Target, a DUF2695 domain-containing protein from Mycobacterium: MATSSDKERRKQLRDAYKQAEREAGPKLTRIDYEQLEDLLDYLEEQFDEEPCDHSARHAQRWAESRHIAWAGLAPELQEFGGYCDCEIVMNVVPEEVFG

Starting binder, a nanobody (VHH): QWQLVESGGGLVQAGGSLRLSCTASGFPFSDHLMAWYRQTAGNEREWVAFITSRGTTNYAKSVKGRFTISRDNAKNTVYLQMNSLKPEDTAVYYCATRGRLPGQPYGRYYWGQGTPVTVSS

Predicted starting complex, target first:
Amino acid sequence: MATSSDKERRKQLRDAYKQAEREAGPKLTRIDYEQLEDLLDYLEEQFDEEPCDHSARHAQRWAESRHIAWAGLAPELQEFGGYCDCEIVMNVVPEEVFG
Amino acid sequence: QWQLVESGGGLVQAGGSLRLSCTASGFPFSDHLMAWYRQTAGNEREWVAFITSRGTTNYAKSVKGRFTISRDNAKNTVYLQMNSLKPEDTAVYYCATRGRLPGQPYGRYYWGQGTPVTVSS
């Protein structure tokens, strides 16, 4: 280990910890950025008609229409806090998921 | 460009009320879903409420029945009326929206700078 000041060493340790937290977080592997954007646009259109009924029925319908297996996608959305259609829109933020 | 500016935060006693405002500029406000989020130090931002372009509202369980989101499209403003405030509502409150800039293939989330709310017991 190269010598560094106590201040510099503490910063390096904090930075490494923050990086490991990001890398250990949930992953979205079943759809990409563009597909997630399409899902979010789709869900917003459904909300123009009525409030969320606390299910993921529209997200499921979207997945089926795009030939994406819902059984694989749903658990990944839930890891980001997306258990229903409204939570998917509000919690599954593309920049945070893929960035 | 796209800007969101929150106001109305402050110090209030538990059981009290506050009304937050968020004024938007640089985009066609009336076409966009508008949302409120909040964040405490050291924690991830959590959603609070949203209102669609047509006025449909949705609330997080922790605030349903106590908070009311509304919009005034003529003023490009979204509001959050917070009643029956609790110490756990203490947070920085952010206004947000999602949208696409012209010529962009996908949207982004846009956030205000936040307005702090402190609820004392």

The site was largely helical, with the target's hydrophobic Leu40, Phe47, Cys86, Val89 and Met90 among the acidic Glu37, Asp41, Glu44, Asp48 and Glu95. The binder's framework and CDR2 covered target Met90 and Phe47, CDR1 touched target Glu44, and CDR3 reached target Tyr33 and Glu95. Numbering is sequential along each chain and follows no antibody scheme. All structures and outcomes here were predicted computationally, and none was tested at the bench.

## Variant 1: F50R+R108L

In the starting baseline, binder Phe50 lay against target Phe47, Cys86 and Met90, while binder Arg108 grazed target Glu95. The variant ranked far worse, and no reliable pose emerged. A charge in that hydrophobic patch was the likely problem, though the replacements were not separated.

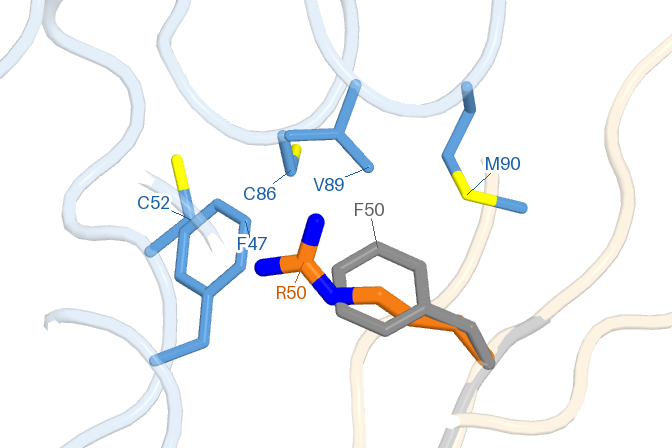
F50R laid onto the earlier pose near target Phe47, Cys86 and Met90, with the old side chain gray, the new one orange and target residues blue. The close-ups each come from a single predicted structure, whose polar contacts are dashed; the description keeps to bonds found in a majority of the models.

## Variant 2: R54K+Y106F

Binder Arg54 in CDR2 touched target Asp48, and binder Tyr106 in CDR3 met target Tyr33. This pair ranked better and became the baseline. Both conservative replacements kept their partners, and framework Arg45 gained a salt bridge to target Glu96, which may have helped.

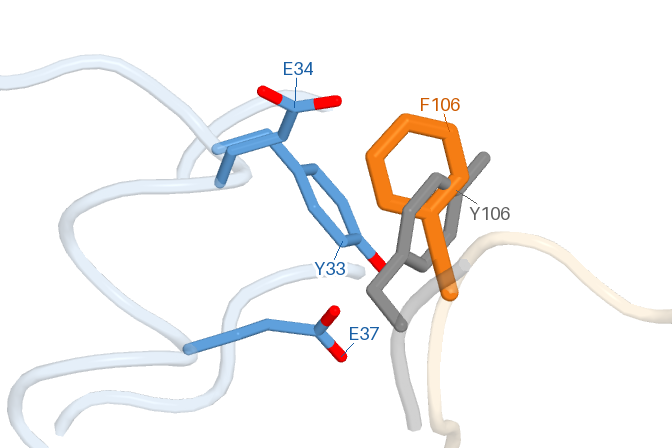
Y106F beside target Tyr33, Glu34 and Glu37.

## Variant 3: F50I+R108H

Binder Phe50 covered the hydrophobic patch, and binder Arg108 rested on target Glu95. Replacing them was predicted to impair binding severely. Ile50 reached the same partners and His108 hydrogen-bonded to Glu95, but binder Thr56 and Tyr109 each lost a hydrogen bond. A smaller, branched side chain may have seated the binder less well than the flat ring.

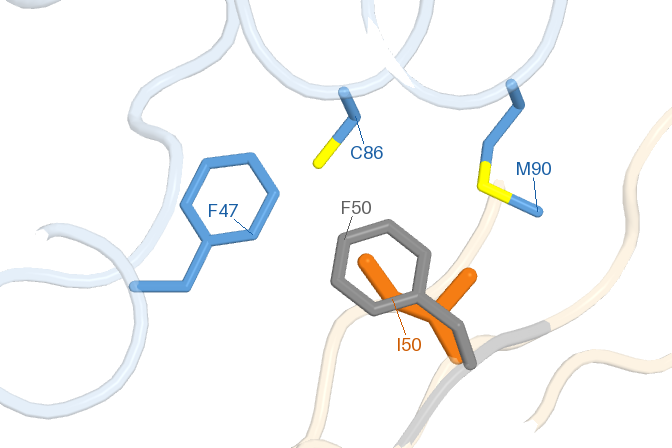
F50I against target Phe47, Cys86 and Met90.

## Variant 4: R98I+G107I

In CDR3, Arg98 touched target Leu40 and formed salt bridges with Asp41 and Glu44, while the backbone of binder Gly107 bonded to target Glu37. The ranking hardly moved, and the baseline stayed. Ile98 met target Met90, and Ile107 kept the backbone bond while covering Glu37 and Leu40. Added hydrophobic contact may have offset the lost salt bridges.

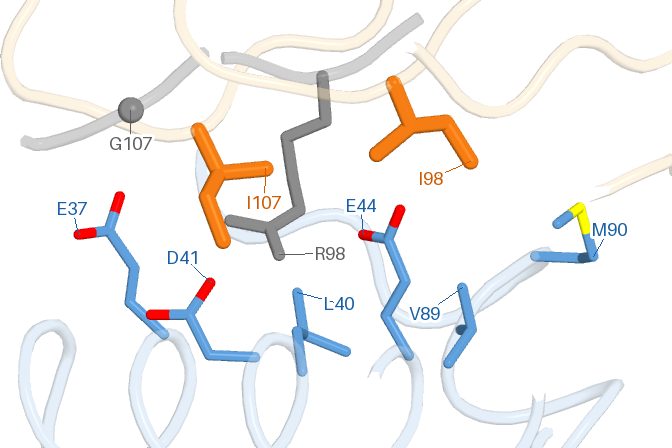
R98I+G107I among target Glu37, Leu40, Asp41, Glu44 and Met90.

## Variant 5: R98Y+R108K

Binder Arg98 paired with target Asp41 and Glu44, and binder Arg108 touched target Glu95. This variant ranked far worse. Lys108 stayed on Glu95, but Tyr98 only brushed target Leu40 and Pro94, and CDR3 lost backbone hydrogen bonds. The salt bridges had apparently been surrendered for too little packing.

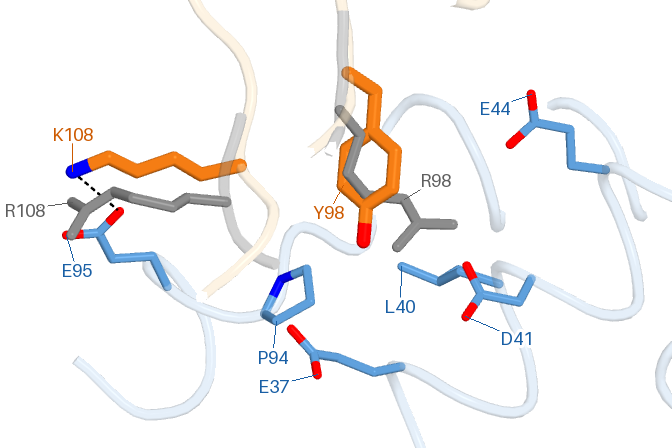
R98Y+R108K near target Leu40, Asp41, Glu44 and Glu95.

## Variant 6: R98N

Binder Arg98, partner of target Asp41 and Glu44, was replaced alone. Predicted binding was greatly impaired. Asn98 hydrogen-bonded to Glu44 and binder Arg108 took over both salt bridges, while binder Gly107 lost its bond to target Glu37. The short, neutral side chain probably forced a costly rearrangement of CDR3.

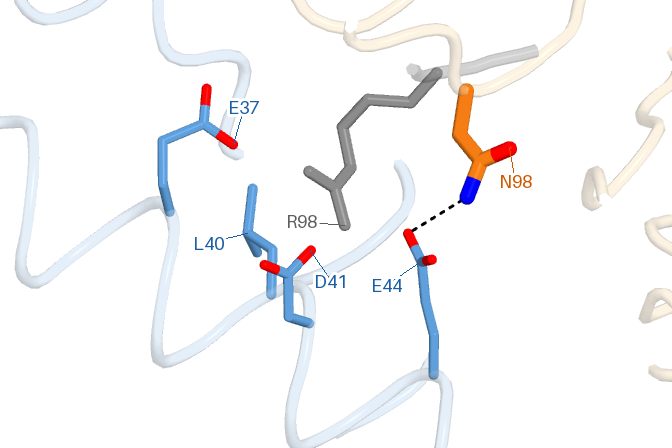
R98N facing target Glu37, Leu40, Asp41 and Glu44.

## Variant 7: L101S+Q104E

Neither Leu101 nor Gln104 in CDR3 had a lasting contact with the target. The variant ranked better, and both replacements were carried forward. The new residues also had no regular partner, although binder Gly107 gained a backbone hydrogen bond to target Tyr33. Direct contacts did not explain the gain; altered loop shape was one possibility.

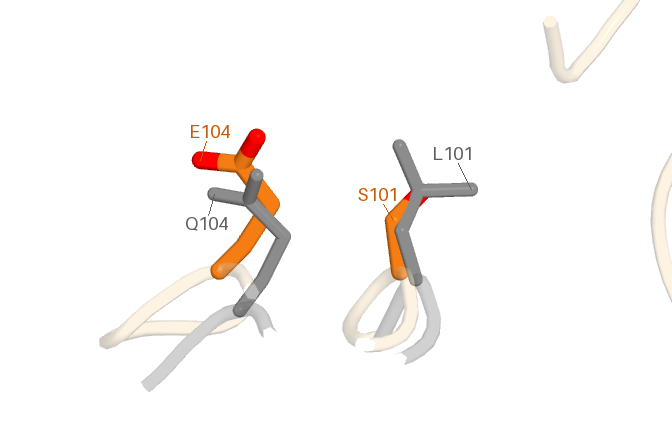
L101S+Q104E, with no target residue near enough to be drawn.

## Variant 8: T52K+T57I

In CDR2, Thr52 sat against target Phe47 and hydrogen-bonded to Asp48, while binder Thr57 skimmed target Pro51. The pair ranked far worse and could not be placed with confidence. Lysine may have been too long for the space that threonine filled.

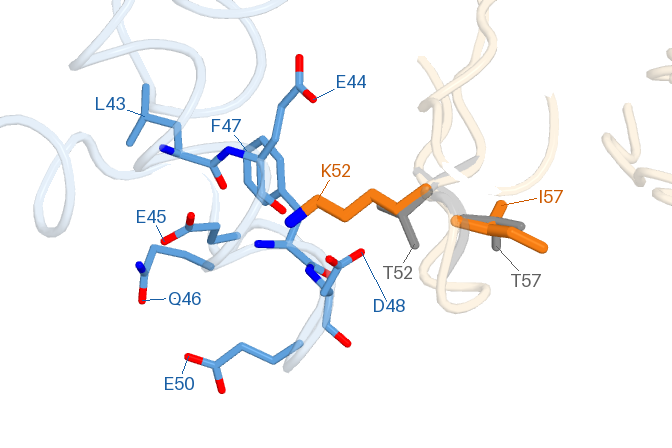
T52K+T57I laid onto the earlier pose near target Glu44, Phe47 and Asp48.

## Variant 9: L33K+T56F

Leu33 in CDR1 touched target Glu44; Thr56 in CDR2 bonded to the backbone of target Phe47 and leaned on Pro51. The replacements were predicted to impair binding. Lys33 gained a salt bridge to Glu44, but Phe56 left both its partners for target Asp48, a loss that perhaps outweighed the new charge pair.

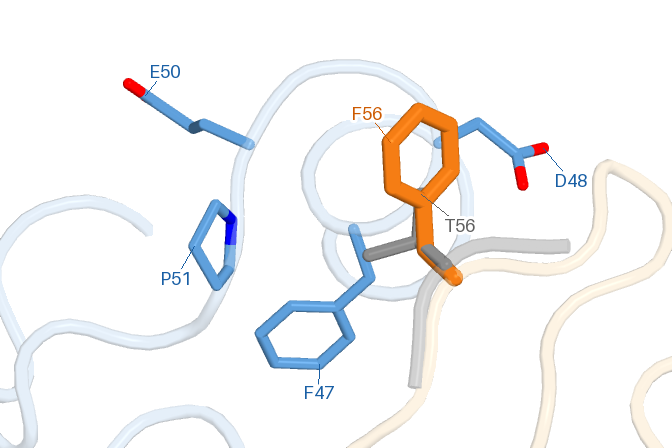
T56F near target Phe47, Asp48 and Pro51.

## Variant 10: T56Y+T57F

Binder Thr56 engaged target Phe47 and Pro51, and binder Thr57 scarcely reached the latter. The variant ranked about level with the baseline and was not kept. Tyr56 lay against both partners, while Phe57 found none. That packing may have compensated for the hydrogen bonds lost at binder positions 56 and 58.

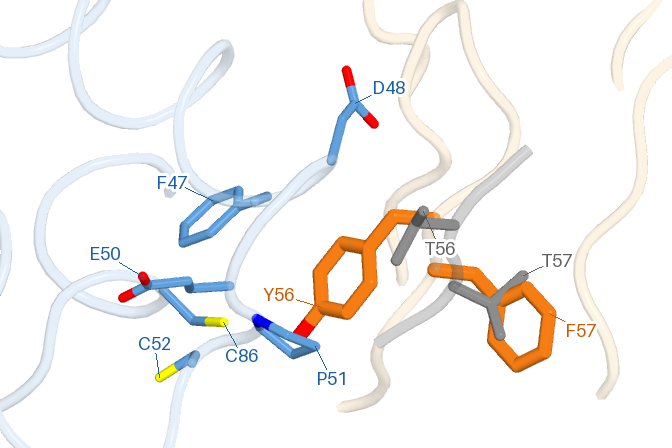
T56Y+T57F near target Phe47, Pro51 and Cys52.

## Variant 11: T52Y+S53H

Binder Thr52 hydrogen-bonded to target Asp48, which binder Ser53 touched only lightly. A far worse ranking followed. Tyr52 met target Phe47 and His53 met Asp48, but the hydrogen bond vanished, as did others from binder Thr56 and Gly107. The larger rings probably displaced CDR2.

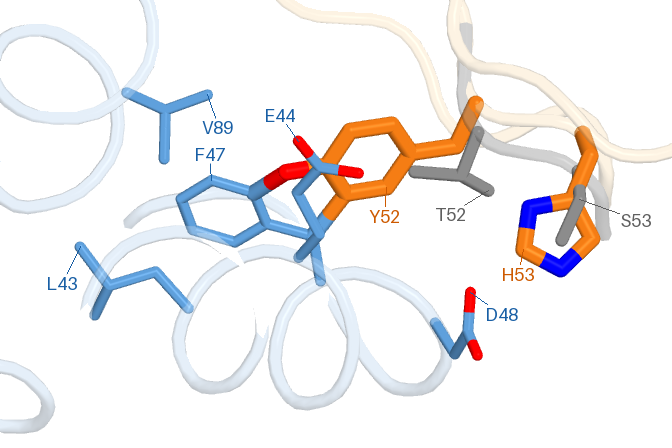
T52Y+S53H beside target Glu44, Phe47 and Asp48.

## Variant 12: T56M+R98K

Binder Thr56 bonded to the backbone of target Phe47, and binder Arg98 bridged target Asp41 and Glu44. Together the replacements ranked worse. Met56 spread over target Phe47, Asp48, Glu50 and Pro51 without that bond, and Lys98 paired only with Asp41. Lysine seemingly could not span both acids as arginine did, though either replacement could have contributed.

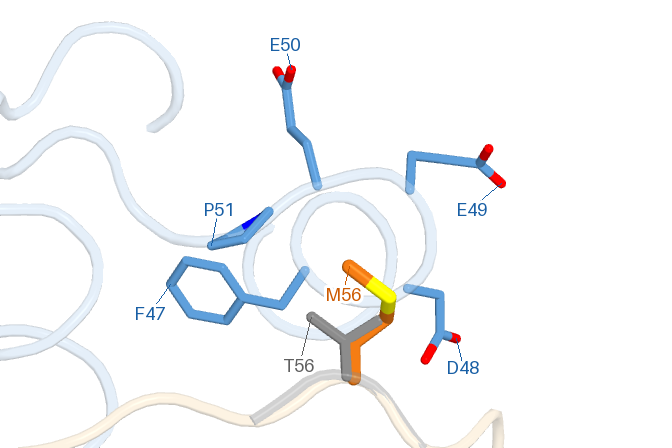
T56M along target Phe47, Asp48, Glu50 and Pro51.

## Variant 13: S53Y

Binder Ser53 made only glancing contact with target Asp48. Tyrosine there was predicted to impair binding. It lay against Asp48 and added a hydrogen bond to it, so the contacts did not account for the decline.

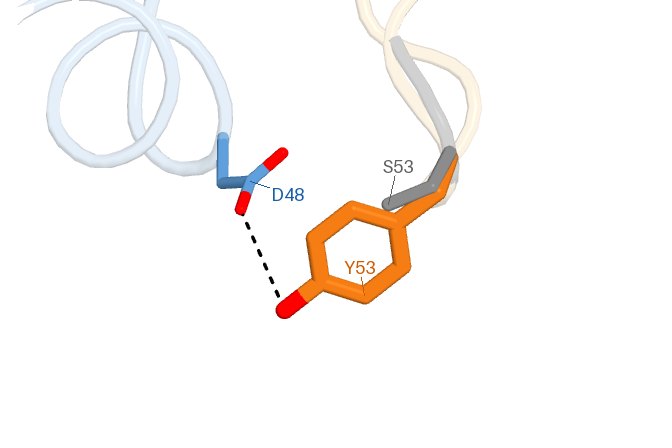
S53Y next to target Asp48.

## Variant 14: K54R+Y109D

Binder Lys54 touched target Asp48 and paired with Glu49. Tyr109 in CDR3 nestled against target Leu40, Val93 and Pro94, with hydrogen bonds to the Val89 backbone and Glu95. The variant ranked far worse, with no dependable pose. Since the starting design had accommodated Arg54, the likelier cause was Asp109, which replaced a ring with negative charge on an acidic surface.

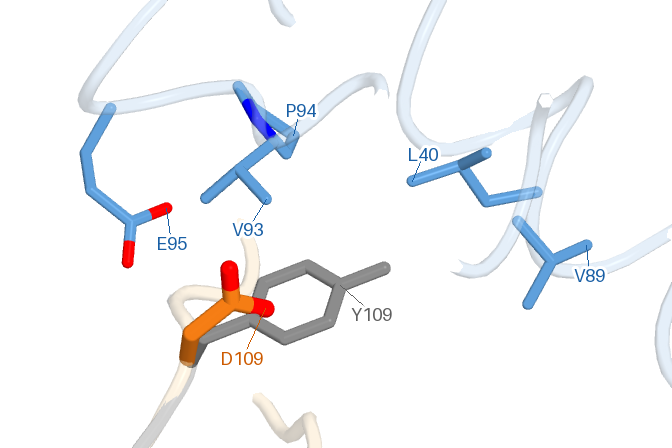
Y109D laid onto the earlier pose near target Leu40, Val89, Val93, Pro94 and Glu95.

## Variant 15: T52K

Binder Thr52, in contact with target Phe47 and Asp48, was now replaced by itself. The variant ranked far worse and yielded no trustworthy pose. Lysine alone thus sufficed to reproduce the failure of variant 8, suggesting that fit mattered more here than complementary charge.

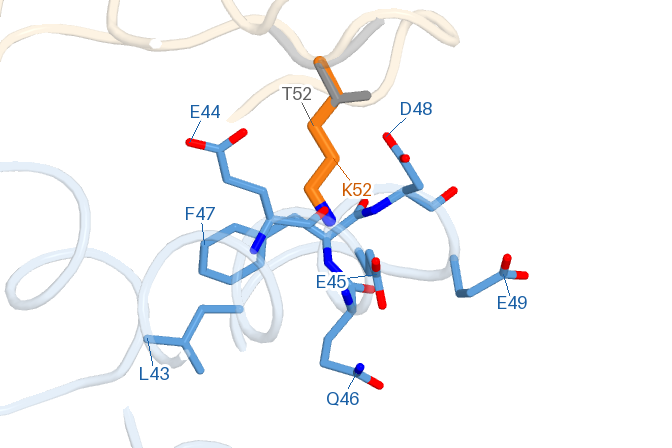
T52K laid onto the earlier pose near target Glu44, Phe47 and Asp48.

## Variant 16: G107Q

Binder Gly107 made backbone hydrogen bonds to target Tyr33 and Glu37. Glutamine was predicted to improve binding and joined the baseline. Gln107 hydrogen-bonded to target Glu95 instead, while binder Arg100 gained a salt bridge to Glu37 and binder Phe106 a backbone bond to Tyr33. CDR3 appeared to have resettled to engage more of the acidic surface.

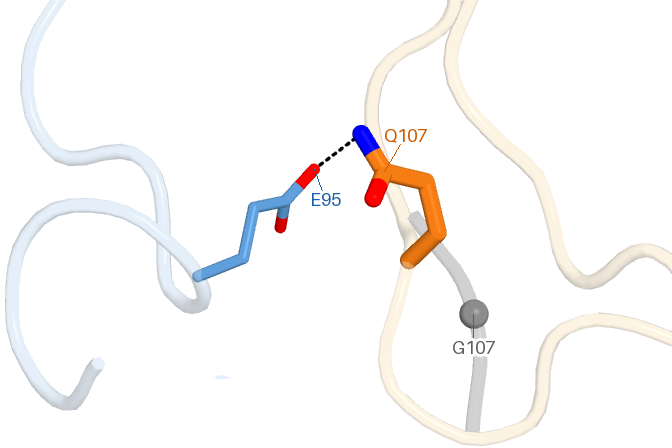
G107Q beside target Glu95, with the old binder laid onto the new pose.

## Variant 17: Y109W

Binder Tyr109 still lay on target Leu40, Val93 and Pro94, bonding to the Val89 backbone and Glu95. Tryptophan ranked worse. It touched target Met90 and Val93 but made neither hydrogen bond, and binder Gln107 lost hold of Glu95. The position probably suited tyrosine's size and hydroxyl.

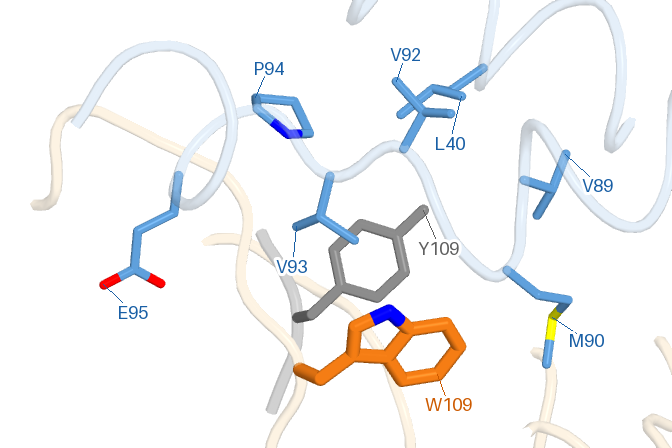
Y109W among target Val89, Met90, Val93 and Glu95.

## The best design and what the target favored

Variant 16, carrying R54K+L101S+Q104E+Y106F+G107Q, was best overall. It ranked far better than the start, with a confidently predicted interface.

Final sequence: QWQLVESGGGLVQAGGSLRLSCTASGFPFSDHLMAWYRQTAGNEREWVAFITSKGTTNYAKSVKGRFTISRDNAKNTVYLQMNSLKPEDTAVYYCATRGRSPGEPFQRYYWGQGTPVTVSS

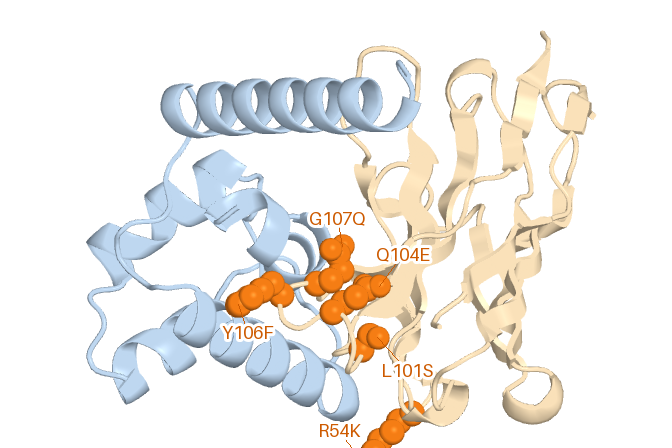
The final complex, with the target pale blue, the binder pale orange and side chains that differ from the start as orange spheres.

The predictions favored aromatic cover for the target's hydrophobic residues: binder Tyr37, Trp47 and Phe50 around target Met90, and binder Tyr109 on target Leu40, Val93 and Pro94. The surrounding acids suited long basic or polar side chains, with binder Arg98 spanning target Asp41 and Glu44, binder Arg100 and Arg108 at target Glu37, and binder Gln107 at target Glu95. In CDR2, small polar residues were preferred at 52 and 53, whereas 56 tolerated tyrosine alongside T57F.

The predictions argued against bulk at binder positions 52 and 53, and against variants that gave up Phe50 or Tyr109, especially for a charged residue. Arg98 was replaced without predicted cost only by isoleucine, in company with G107I.